The target is a TF-B3 domain-containing protein from Brassiceae, possibly a single domain of it.

Target sequence: MIIGALYPIDIVEPIHPAMIITKQLTNTDYVQNMVLPREQIESVLAVMDGVTDEGLRNGKEVDVYDATEEDEYKVTIKRFNDDTKYVFGKGWSTMKYSLDLEEGQELKLYWHRGYKRFIVLNFQYTLLMI

Starting minibinder sequence: GAMSLAELLRGLSKDEVRAMISALQRIIERLKREGGESNEEIIRQLRQLIVLFEIYLDNPDAFFRIFFSDFSSSQ

Structure prediction before any mutation:
């Protein structure tokens, strides 16, 4: 039983988590559009510039950077009008093939606020200092 | 002894981290001029290290969450 369950009404949890989207790719994600985890993508959208309801309905273009190969992709974030479902739409097919992604693989992205792009984190850093 | 990347970064100012990024970029350019397939793999690893430092500069908390997760899984 929670004792003293009421927080002061003006206290809000910090909303500065790491801007990370993590997704285990399903068959549907791979063969169609990749579904973005709602809470993760909404957190990222809250700090993006230029986000509008019309833009999300039509597809908001964002950049995705793969530092390992020095490749950049353009994908769209699209929201369905009937629910809060978000996907990578246009550009997803090019990106998944260029990254050599497979069904079942985990895709991890970081939204870099300074560069205004996603950074691909699908690497295990092998520190040269070993 | 092994020192984690997180311990190293806590001892550096953000300007020092920016200087490290610049130094790594210069090393990459030298390796590109030298060429060779073994250099290409080193270059890829240096690019990954640079982007981790850039994430640290953008959001230190995000960096530590990423690094802690990756470092723990390497055990």
């Amino acid at each position: 039983m929670i004792i003293g369950a009421l927080y002061p009404i003006d206290i809000v949890e910090p909303i500065h988590p790491a801007m990370i989207i993590t997704k285990q790719l399903t068959n549907t994600d791979y063969v169609q559009n990749m579904v973005l985890p709602r809470e993760q993508i909404e957190s990222v959208l809250a700090v993006m510039d230029g986000v509008t309801d019309e833009g999300l309905r039509n597809g908001k273009e964002v950049d995705v950077y793969d530092a390992t190969e020095e490749d950049e992709y353009k994908v769209t974030i699209k929201r369905f009008n009937d629910d809060t479902k978000y996907v990578f739409g246009k550009g997803w097919s090019t990106m998944k093939y260029s990254l050599d992604l497979e069904e079942g693989q985990e895709l991890k992205l970081y939204w870099h606020r300074g560069y205004k792009r996603f950074i691909v984190l699908n690497f295990q850093y092998t520190l040269l200092m070993i | 002894g092994a020192m984690s990347l997180a311990e190293l970064l806590r001892g550096l100012s953000k300007d020092e981290v920016r200087a490290m990024i610049s130094a790594l970029q210069r090393i990459i350019e030298r390796l590109k001029r030298e060429g060779g397939e073994s250099n290409e793999e080193i270059i890829r690893q240096l690019r990954q290290l640079i982007v981790l430092f850039e994430i640290y500069l953008d959001n230190p908390d995000a960096f530590f969450r990423i690094f802690f997760s990756d470092f723990s899984s390497s055990q």

All structures and changes in binding described here are computed predictions, not measurements.

## Variant 1

The starting minibinder is the first template, the best design so far, and receives p.Arg47Val and p.Ile66Met. Its Arg47, in helix 3, forms a salt bridge with target Glu70, rests against target Ala67 and hydrogen-bonds to the backbone of target Thr68. Its Ile66, in helix 4, touches target Ile20 and Leu121.

The pair is predicted to diminish binding sharply, and no reliable bound arrangement emerges. Valine is short and uncharged, so losing arginine's polar links is a likely cause, though the methionine may contribute.

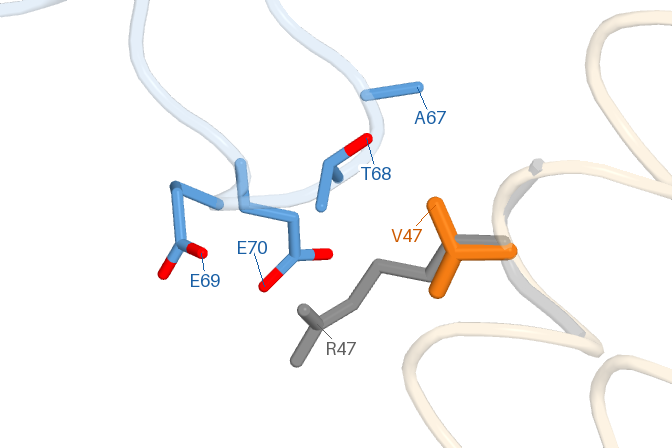
The p.Arg47Val mutation is overlaid on the template's pose, with the old side chain gray, the new one orange and target Ala67 to Glu70 blue. Each close-up shows one of several predicted models, with close polar atoms joined by dashes; only those that persist from model to model count as bonds in the text.

## Variant 2

The same template takes p.Ile42Trp, p.Arg47Asp and p.Ser69Asn. Binder Ile42 grazes target Leu128, binder Arg47 pairs with target Glu70, and binder Ser69 has no regular partner.

Predicted binding diminishes greatly, and the binder's placement is uncertain. Aspartate reverses the charge beside target Glu69 and Glu70, probably turning attraction into repulsion, although its effect is not isolated.

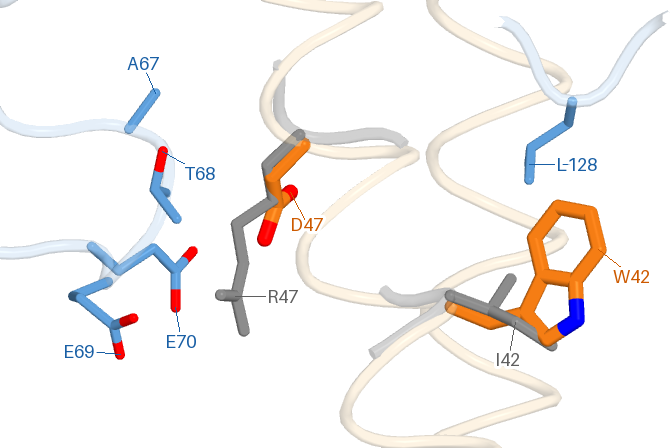
Overlaid on the template's pose, p.Arg47Asp and p.Ile42Trp appear with target Ala67 to Glu70 and Leu128.

## Variant 3

Here p.Lys32Arg accompanies p.Asp58His. Binder Lys32 only brushes target Glu70. Binder Asp58 lies against target His112 and Arg113, hydrogen-bonding to target Tyr110 and the backbone of target Arg113 and Gly114.

These mutations are predicted to diminish binding severely, leaving no dependable complex. A carboxylate suits the backbone NH groups of a loop, and a largely neutral histidine ring probably cannot replace it. The lysine replacement preserves charge and seems the lesser suspect.

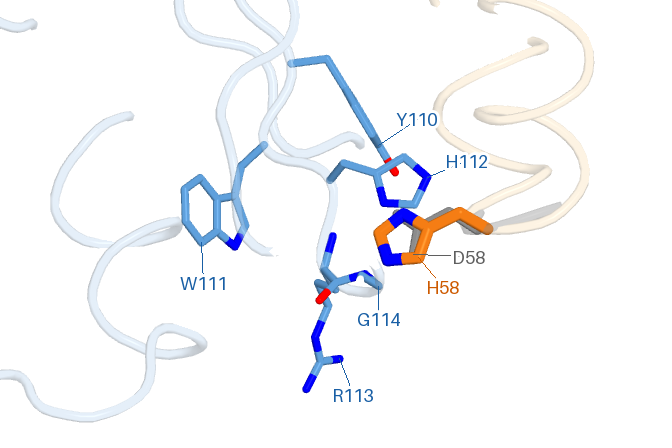
The p.Asp58His mutation is superimposed on the template's pose beside target Tyr110 to Gly114.

## Variant 4

This variant combines p.Arg47Leu, p.Leu52Tyr and p.Asp58Ser. Binder Leu52 rests on target Phe123, while binder Arg47 and Asp58 hold target Glu70 and the target's Arg113 loop, respectively.

The combination is predicted to diminish binding heavily, and its contacts cannot be assigned with confidence. Removing both charged groups plausibly loosens helix 3 at separate points, and the larger tyrosine may add crowding.

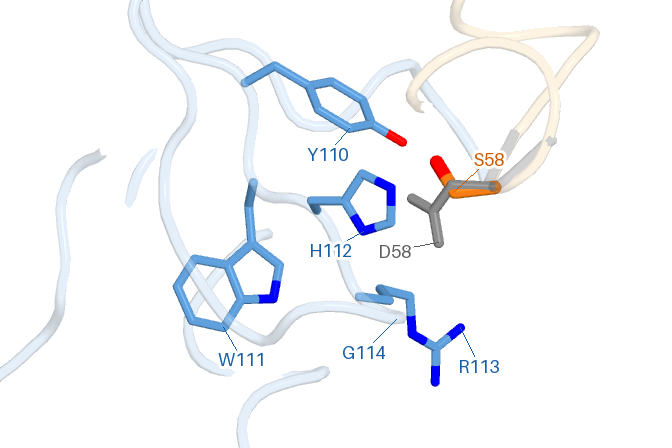
Target Tyr110 to Gly114 are drawn with p.Asp58Ser, laid onto the template's pose.

## Variant 5

The mutations are p.Arg44His, p.Gln45His and p.Asp58Thr. Binder Arg44 touches target Thr68 and forms a salt bridge with target Glu69. Binder Gln45 meets target Leu128, and binder Asp58 bonds to the target's Arg113 loop.

Modelled binding diminishes steeply, with no trustworthy placement. Histidine is a poor substitute for arginine's charge, as threonine is for aspartate's, so either loss could be responsible.

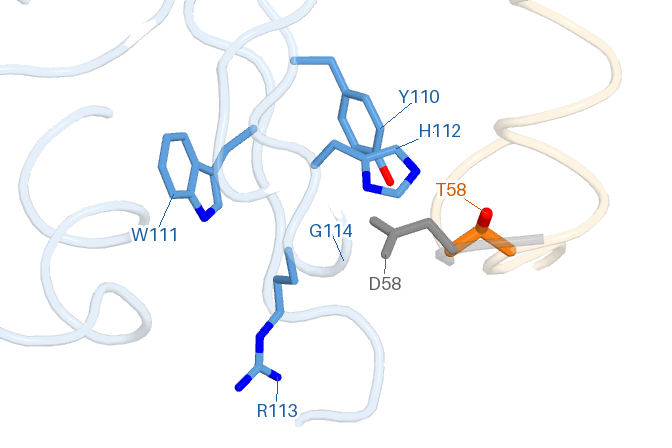
The p.Asp58Thr mutation is shown with target Tyr110 to Gly114.

## Variant 6

Now the template receives p.Gln48Ile, p.Glu54Phe and p.Asn59Trp. Binder Gln48 hydrogen-bonds to target Thr68 and touches target Phe123. Binder Glu54 bonds to target Tyr115 and, through its own backbone, to target His112. Binder Asn59 skims target Pro17 and Tyr110.

Together they are predicted to diminish binding greatly, and the complex is poorly defined. Hydrophobic replacements probably sacrifice the side-chain hydrogen bonds without finding pockets that compensate.

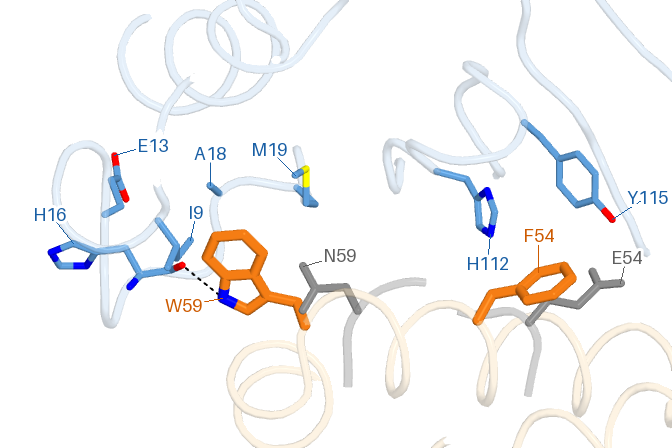
The mutations p.Asn59Trp and p.Glu54Phe appear with target residues including His16, Ala18, Met19, His112 and Tyr115.

## Variant 7

This variant pairs p.Ile42Met with p.Arg47Ala. Binder Ile42 has only a glancing contact with target Leu128, whereas binder Arg47 engages target Ala67, Thr68 and Glu70.

Binding is predicted to diminish sharply, without a credible bound position. Alanine is too small to cause a clash, which suggests that arginine's missing interactions matter. Every replacement of that arginine has fared badly, though always alongside other mutations.

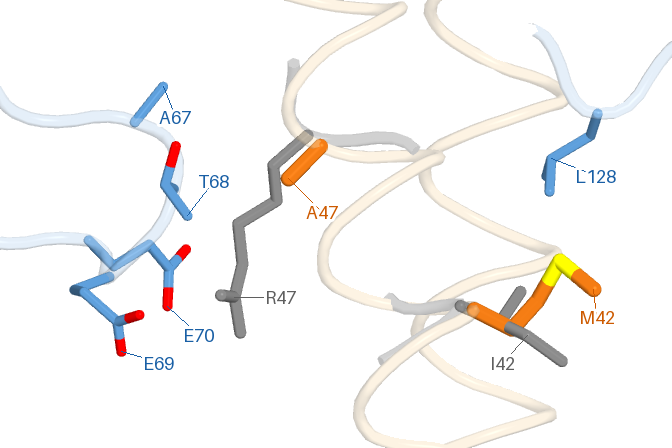
On the template's pose, p.Arg47Ala and p.Ile42Met are shown with target Ala67 to Glu70 and Leu128.

## Variant 8

Next come p.Asp58Glu and p.Asp70Leu. Binder Asp58 bonds to target Tyr110 and the target's Arg113 loop, while binder Asp70, in helix 4, scarcely reaches target Lys108.

The pair is predicted to boost binding and becomes the new template. Binder Glu58 keeps aspartate's hydrogen bonds and adds one to target His112, and binder Leu70 settles against target Phe123. The binder shifts, with its Ile66 now touching target Tyr110 and its Ser69 bonding to target Lys108. Unlike histidine, serine or threonine, glutamate preserves the carboxylate, while leucine offers a nonpolar surface to an aromatic ring. Either mutation, or both, may explain the gain.

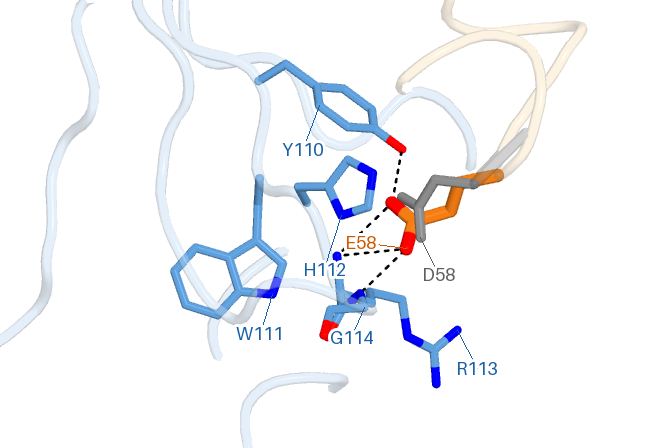
The p.Asp58Glu mutation is seen beside target Tyr110 to Gly114.

## Variant 9

The new template takes p.Gln48Lys, p.Ile66Ala and p.Ser69Val. Binder Gln48 and Ser69 hydrogen-bond to target Thr68 and Lys108, respectively, and binder Ile66 nestles among target Ile20, Tyr110 and Leu121.

Computed binding diminishes severely, and the binder cannot be placed reliably. Alanine probably leaves a hydrophobic gap, valine lacks serine's hydroxyl, and lysine's charged tip cannot accept a hydrogen bond. Any of these could matter.

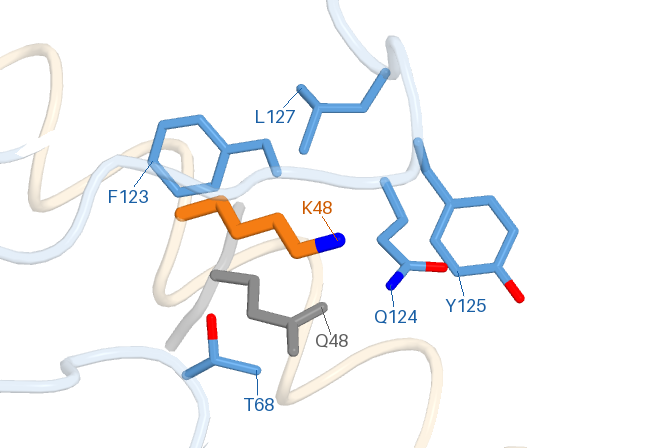
Target Thr68, Phe123, Gln124, Tyr125 and Leu127 are drawn with p.Gln48Lys.

## Variant 10

Here the mutations are p.Glu41Arg and p.Gln48Glu. Binder Glu41 has no lasting target contact, and binder Gln48 meets target Thr68 and Phe123.

Predicted binding is essentially unchanged, so neither is carried forward. Binder Glu48 keeps those partners and adds hydrogen bonds to the backbone of target Gln124 and Tyr125. Binder Arg41, Arg44, Gln45 and Glu48 all touch that tyrosine. The contacts do not explain why these additions bring no gain.

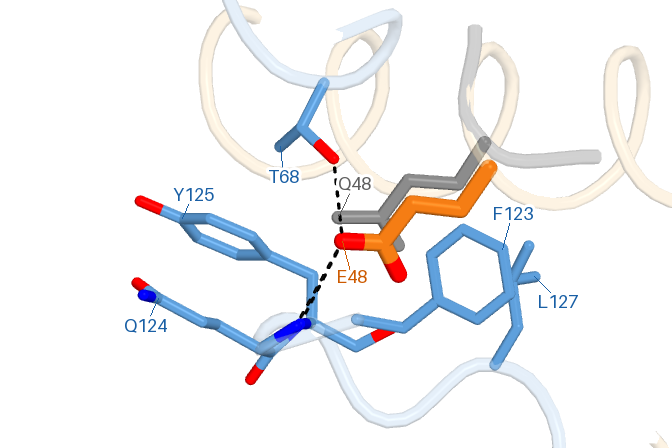
The p.Gln48Glu mutation appears with target Thr68, Phe123, Gln124, Tyr125 and Leu127.

## Variant 11

This variant joins p.Gly1Ser and p.Gln45Met to p.Gln48Glu. In the template, binder Gly1 grazes target Ile130, binder Gln45 brushes target Thr126 and Leu127, and binder Gln48 contacts target Thr68 and Phe123.

The set is predicted to boost binding, and this variant becomes the template. The binder repositions, and its Glu48 bonds to target Thr68 and Thr126 and to the target backbone from Gln124 to Thr126. Binder Met45 lies against target Tyr125 and Met129, binder Arg44 gains packing against target Glu69 and Tyr125, and binder Ser1 has no stable partner.

Since the same glutamate brought no net gain in variant 10, methionine's flexible, nonpolar chain may help hold this target segment where the carboxylate can use it. No variant tests that alone.

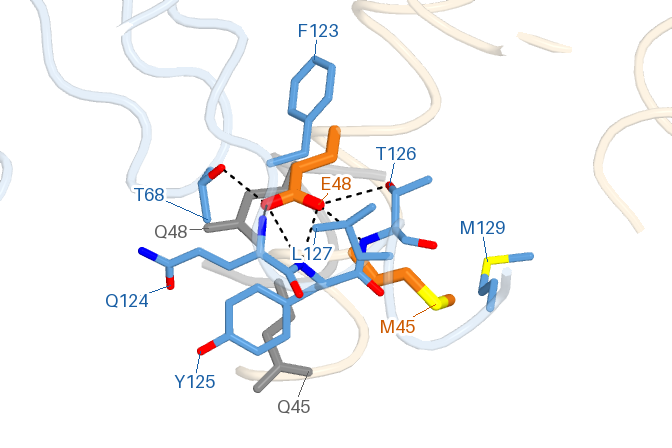
The mutations p.Gln48Glu and p.Gln45Met are shown with target Thr68, Phe123 to Leu127 and Met129.

## Variant 12

The updated template receives p.Glu48Asp, p.Glu54Asp and p.Glu58Met. These binder glutamates engage, in order, target Thr68 and Phe123 to Thr126, target His112 and Tyr115, and target Tyr110 and His112 to Gly114.

The changes are predicted to diminish binding greatly. Binder Asp48 still bonds to both target threonines but loses the backbone bonds. Binder Asp54 bonds to target His112 but releases target Tyr115, and binder Met58 merely leans on that histidine. Binder Glu41, Val51 and Ala62 also lose contacts. The aspartates probably fall short despite keeping the charge, while methionine lacks a carboxylate altogether.

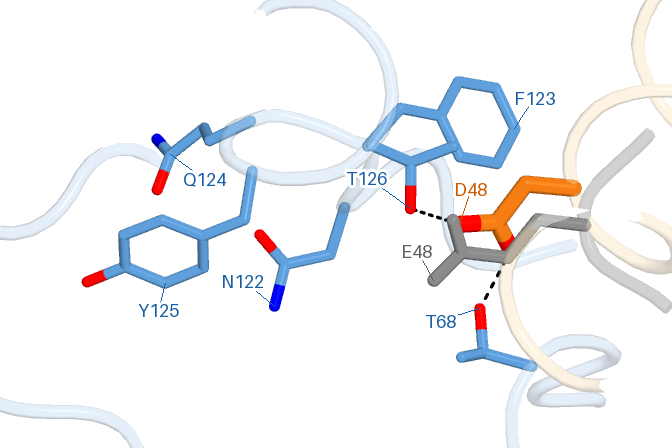
The p.Glu48Asp mutation is drawn with target Thr68 and Asn122 to Thr126.

## Variant 13

The mutations p.Ala2His and p.Leu5Phe fall in binder helix 1, where neither original residue consistently touches the target.

Binding is predicted to hold about level, and the template stays. Binder His2 reaches target Ile130, binder Phe5 finds no steady partner, and binder Ile66 loses touch with target Tyr110. These helix 1 positions seem too peripheral to matter much.

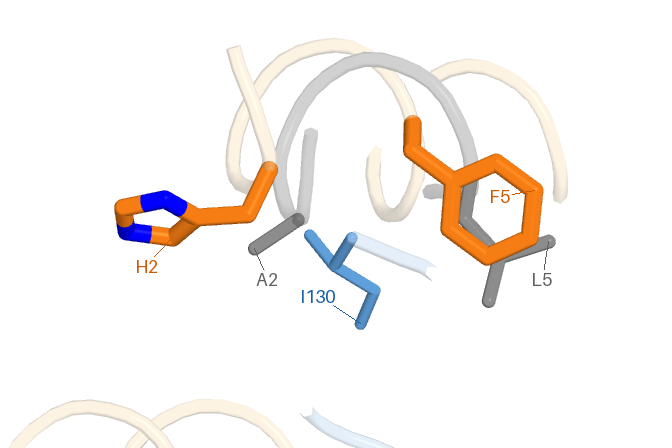
Target Ile130 is shown with p.Ala2His and p.Leu5Phe.

## Variant 14

This variant carries p.Val51Trp and p.Pro60Ile. Binder Val51 sits among target Ala67, Ile119 and Phe123, while binder Pro60 begins helix 4 without a regular target contact.

Predicted binding diminishes drastically, and no convincing complex forms. Tryptophan is probably too large for the space valine fills, although removing proline could also disturb the binder's turn.

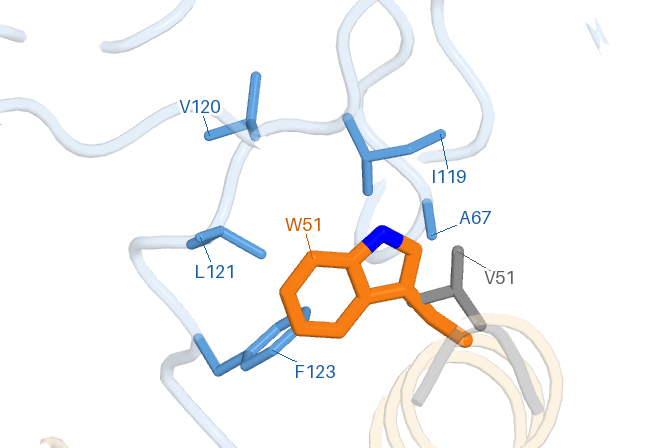
Laid onto the template's pose, p.Val51Trp appears with target Ala67, Ile119 to Leu121 and Phe123.

## Variant 15

The template now takes p.Leu52Ile, p.Glu58Ala and p.Leu70Phe. Both binder leucines touch target Phe123, with binder Leu70 also meeting target Leu127. Binder Glu58 bonds to target Tyr110, His112 and the adjoining loop.

The trio is predicted to diminish binding sharply. Binder Ala58 hardly reaches target Tyr110 and His112, the binder shifts, and its Glu54 loses the backbone bond to target His112. Binder Ile52 touches target Phe123 and Thr126, while binder Phe70 moves to target Lys108 and Leu121. The missing carboxylate is the likeliest cause, consistent with every other variant lacking it.

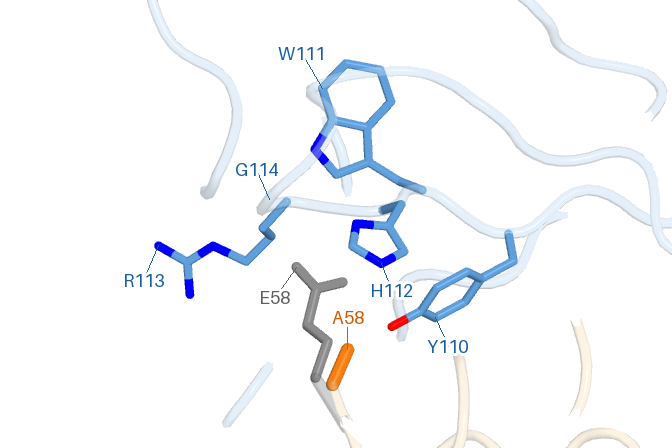
The p.Glu58Ala mutation is pictured with target Tyr110 to Gly114.

## Variant 16

Here p.Glu48His comes with p.Asn59Met. Binder Glu48 bonds to target Thr68 and Gln124 to Thr126, and binder Asn59 lightly contacts target Pro17, Ala18 and Tyr110.

The pair is predicted to diminish binding, though less than the earlier losses. Binder His48 keeps target Thr68 and Phe123 and touches target Ala67, but gives up the other hydrogen bonds. Binder Met59 meets target Pro17 and Met19. The binder moves, and its Arg44 loses the salt bridge to target Glu69. Histidine apparently cannot gather several donors as glutamate does.

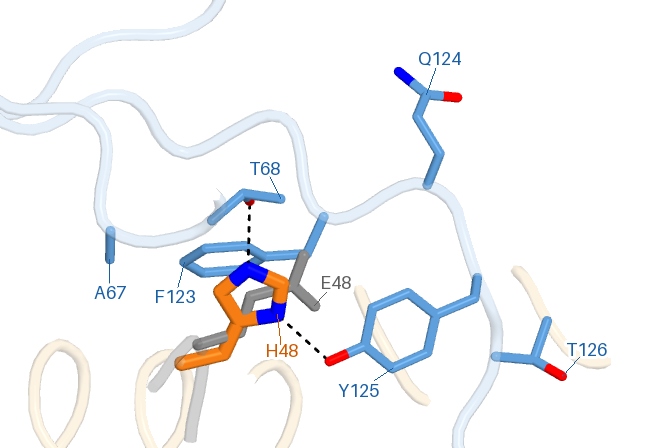
Target Ala67, Thr68 and Phe123 to Thr126 are shown with p.Glu48His.

## Variant 17

This variant introduces p.Pro60Lys, p.Asp61Glu and p.Phe64Tyr in binder helix 4, at positions with no persistent target contact.

Modelled binding stays much the same, and the template is retained. Binder Glu61 grazes target Ile15 and His16, while the other new residues remain unengaged, which probably explains the tolerance. Proline appears replaceable here, pointing further toward tryptophan as the problem in variant 14.

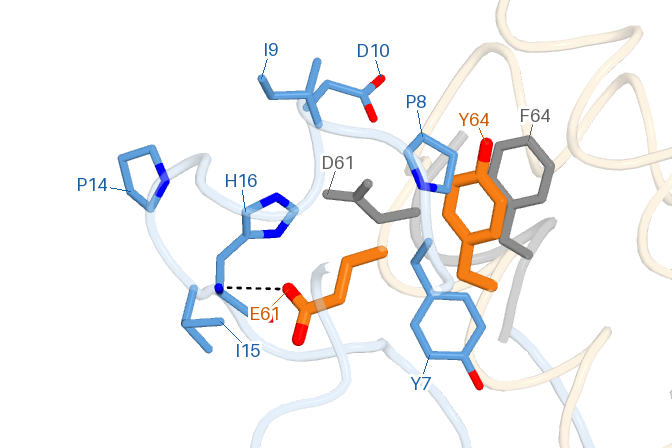
The mutations p.Asp61Glu and p.Phe64Tyr appear with target Tyr7 to Asp10 and Pro14 to His16.

## What the predictions favor

The best design is variant 11, which carries p.Gly1Ser, p.Gln45Met, p.Gln48Glu, p.Asp58Glu and p.Asp70Leu. Together they are predicted to boost binding greatly over the start, with a confidently modelled interface.

Final sequence: SAMSLAELLRGLSKDEVRAMISALQRIIERLKREGGESNEEIIRMLRELIVLFEIYLENPDAFFRIFFSLFSSSQ

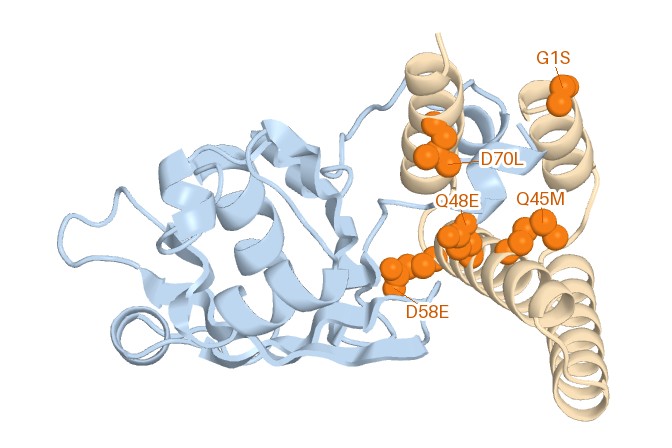
The whole final complex shows the target in pale blue, the binder in pale orange and side chains that differ from the start as orange spheres.

The predictions favor a binder whose helix 3 carries charged anchors around a compact hydrophobic center. Binder Arg44 and Arg47 complement target Glu69 and Glu70. Glutamates at binder positions 48 and 58 reach the target backbone at Gln124 to Thr126 and at Arg113 and Gly114, respectively, while binder Glu54 engages target Tyr115.

Nonpolar side chains of moderate size complete the fit: binder Val51, Leu52 and Leu70 around target Phe123, binder Ile55, Ala62 and Ile66 around target Tyr110, and binder Met45 against target Tyr125 and Met129.

In the binder, the predictions disfavor replacing Arg47, removing the carboxylate at position 58, shortening Glu48 or Ile66, and putting a bulky ring at position 51. Because the mutations always come in groups, each of these preferences remains an inference.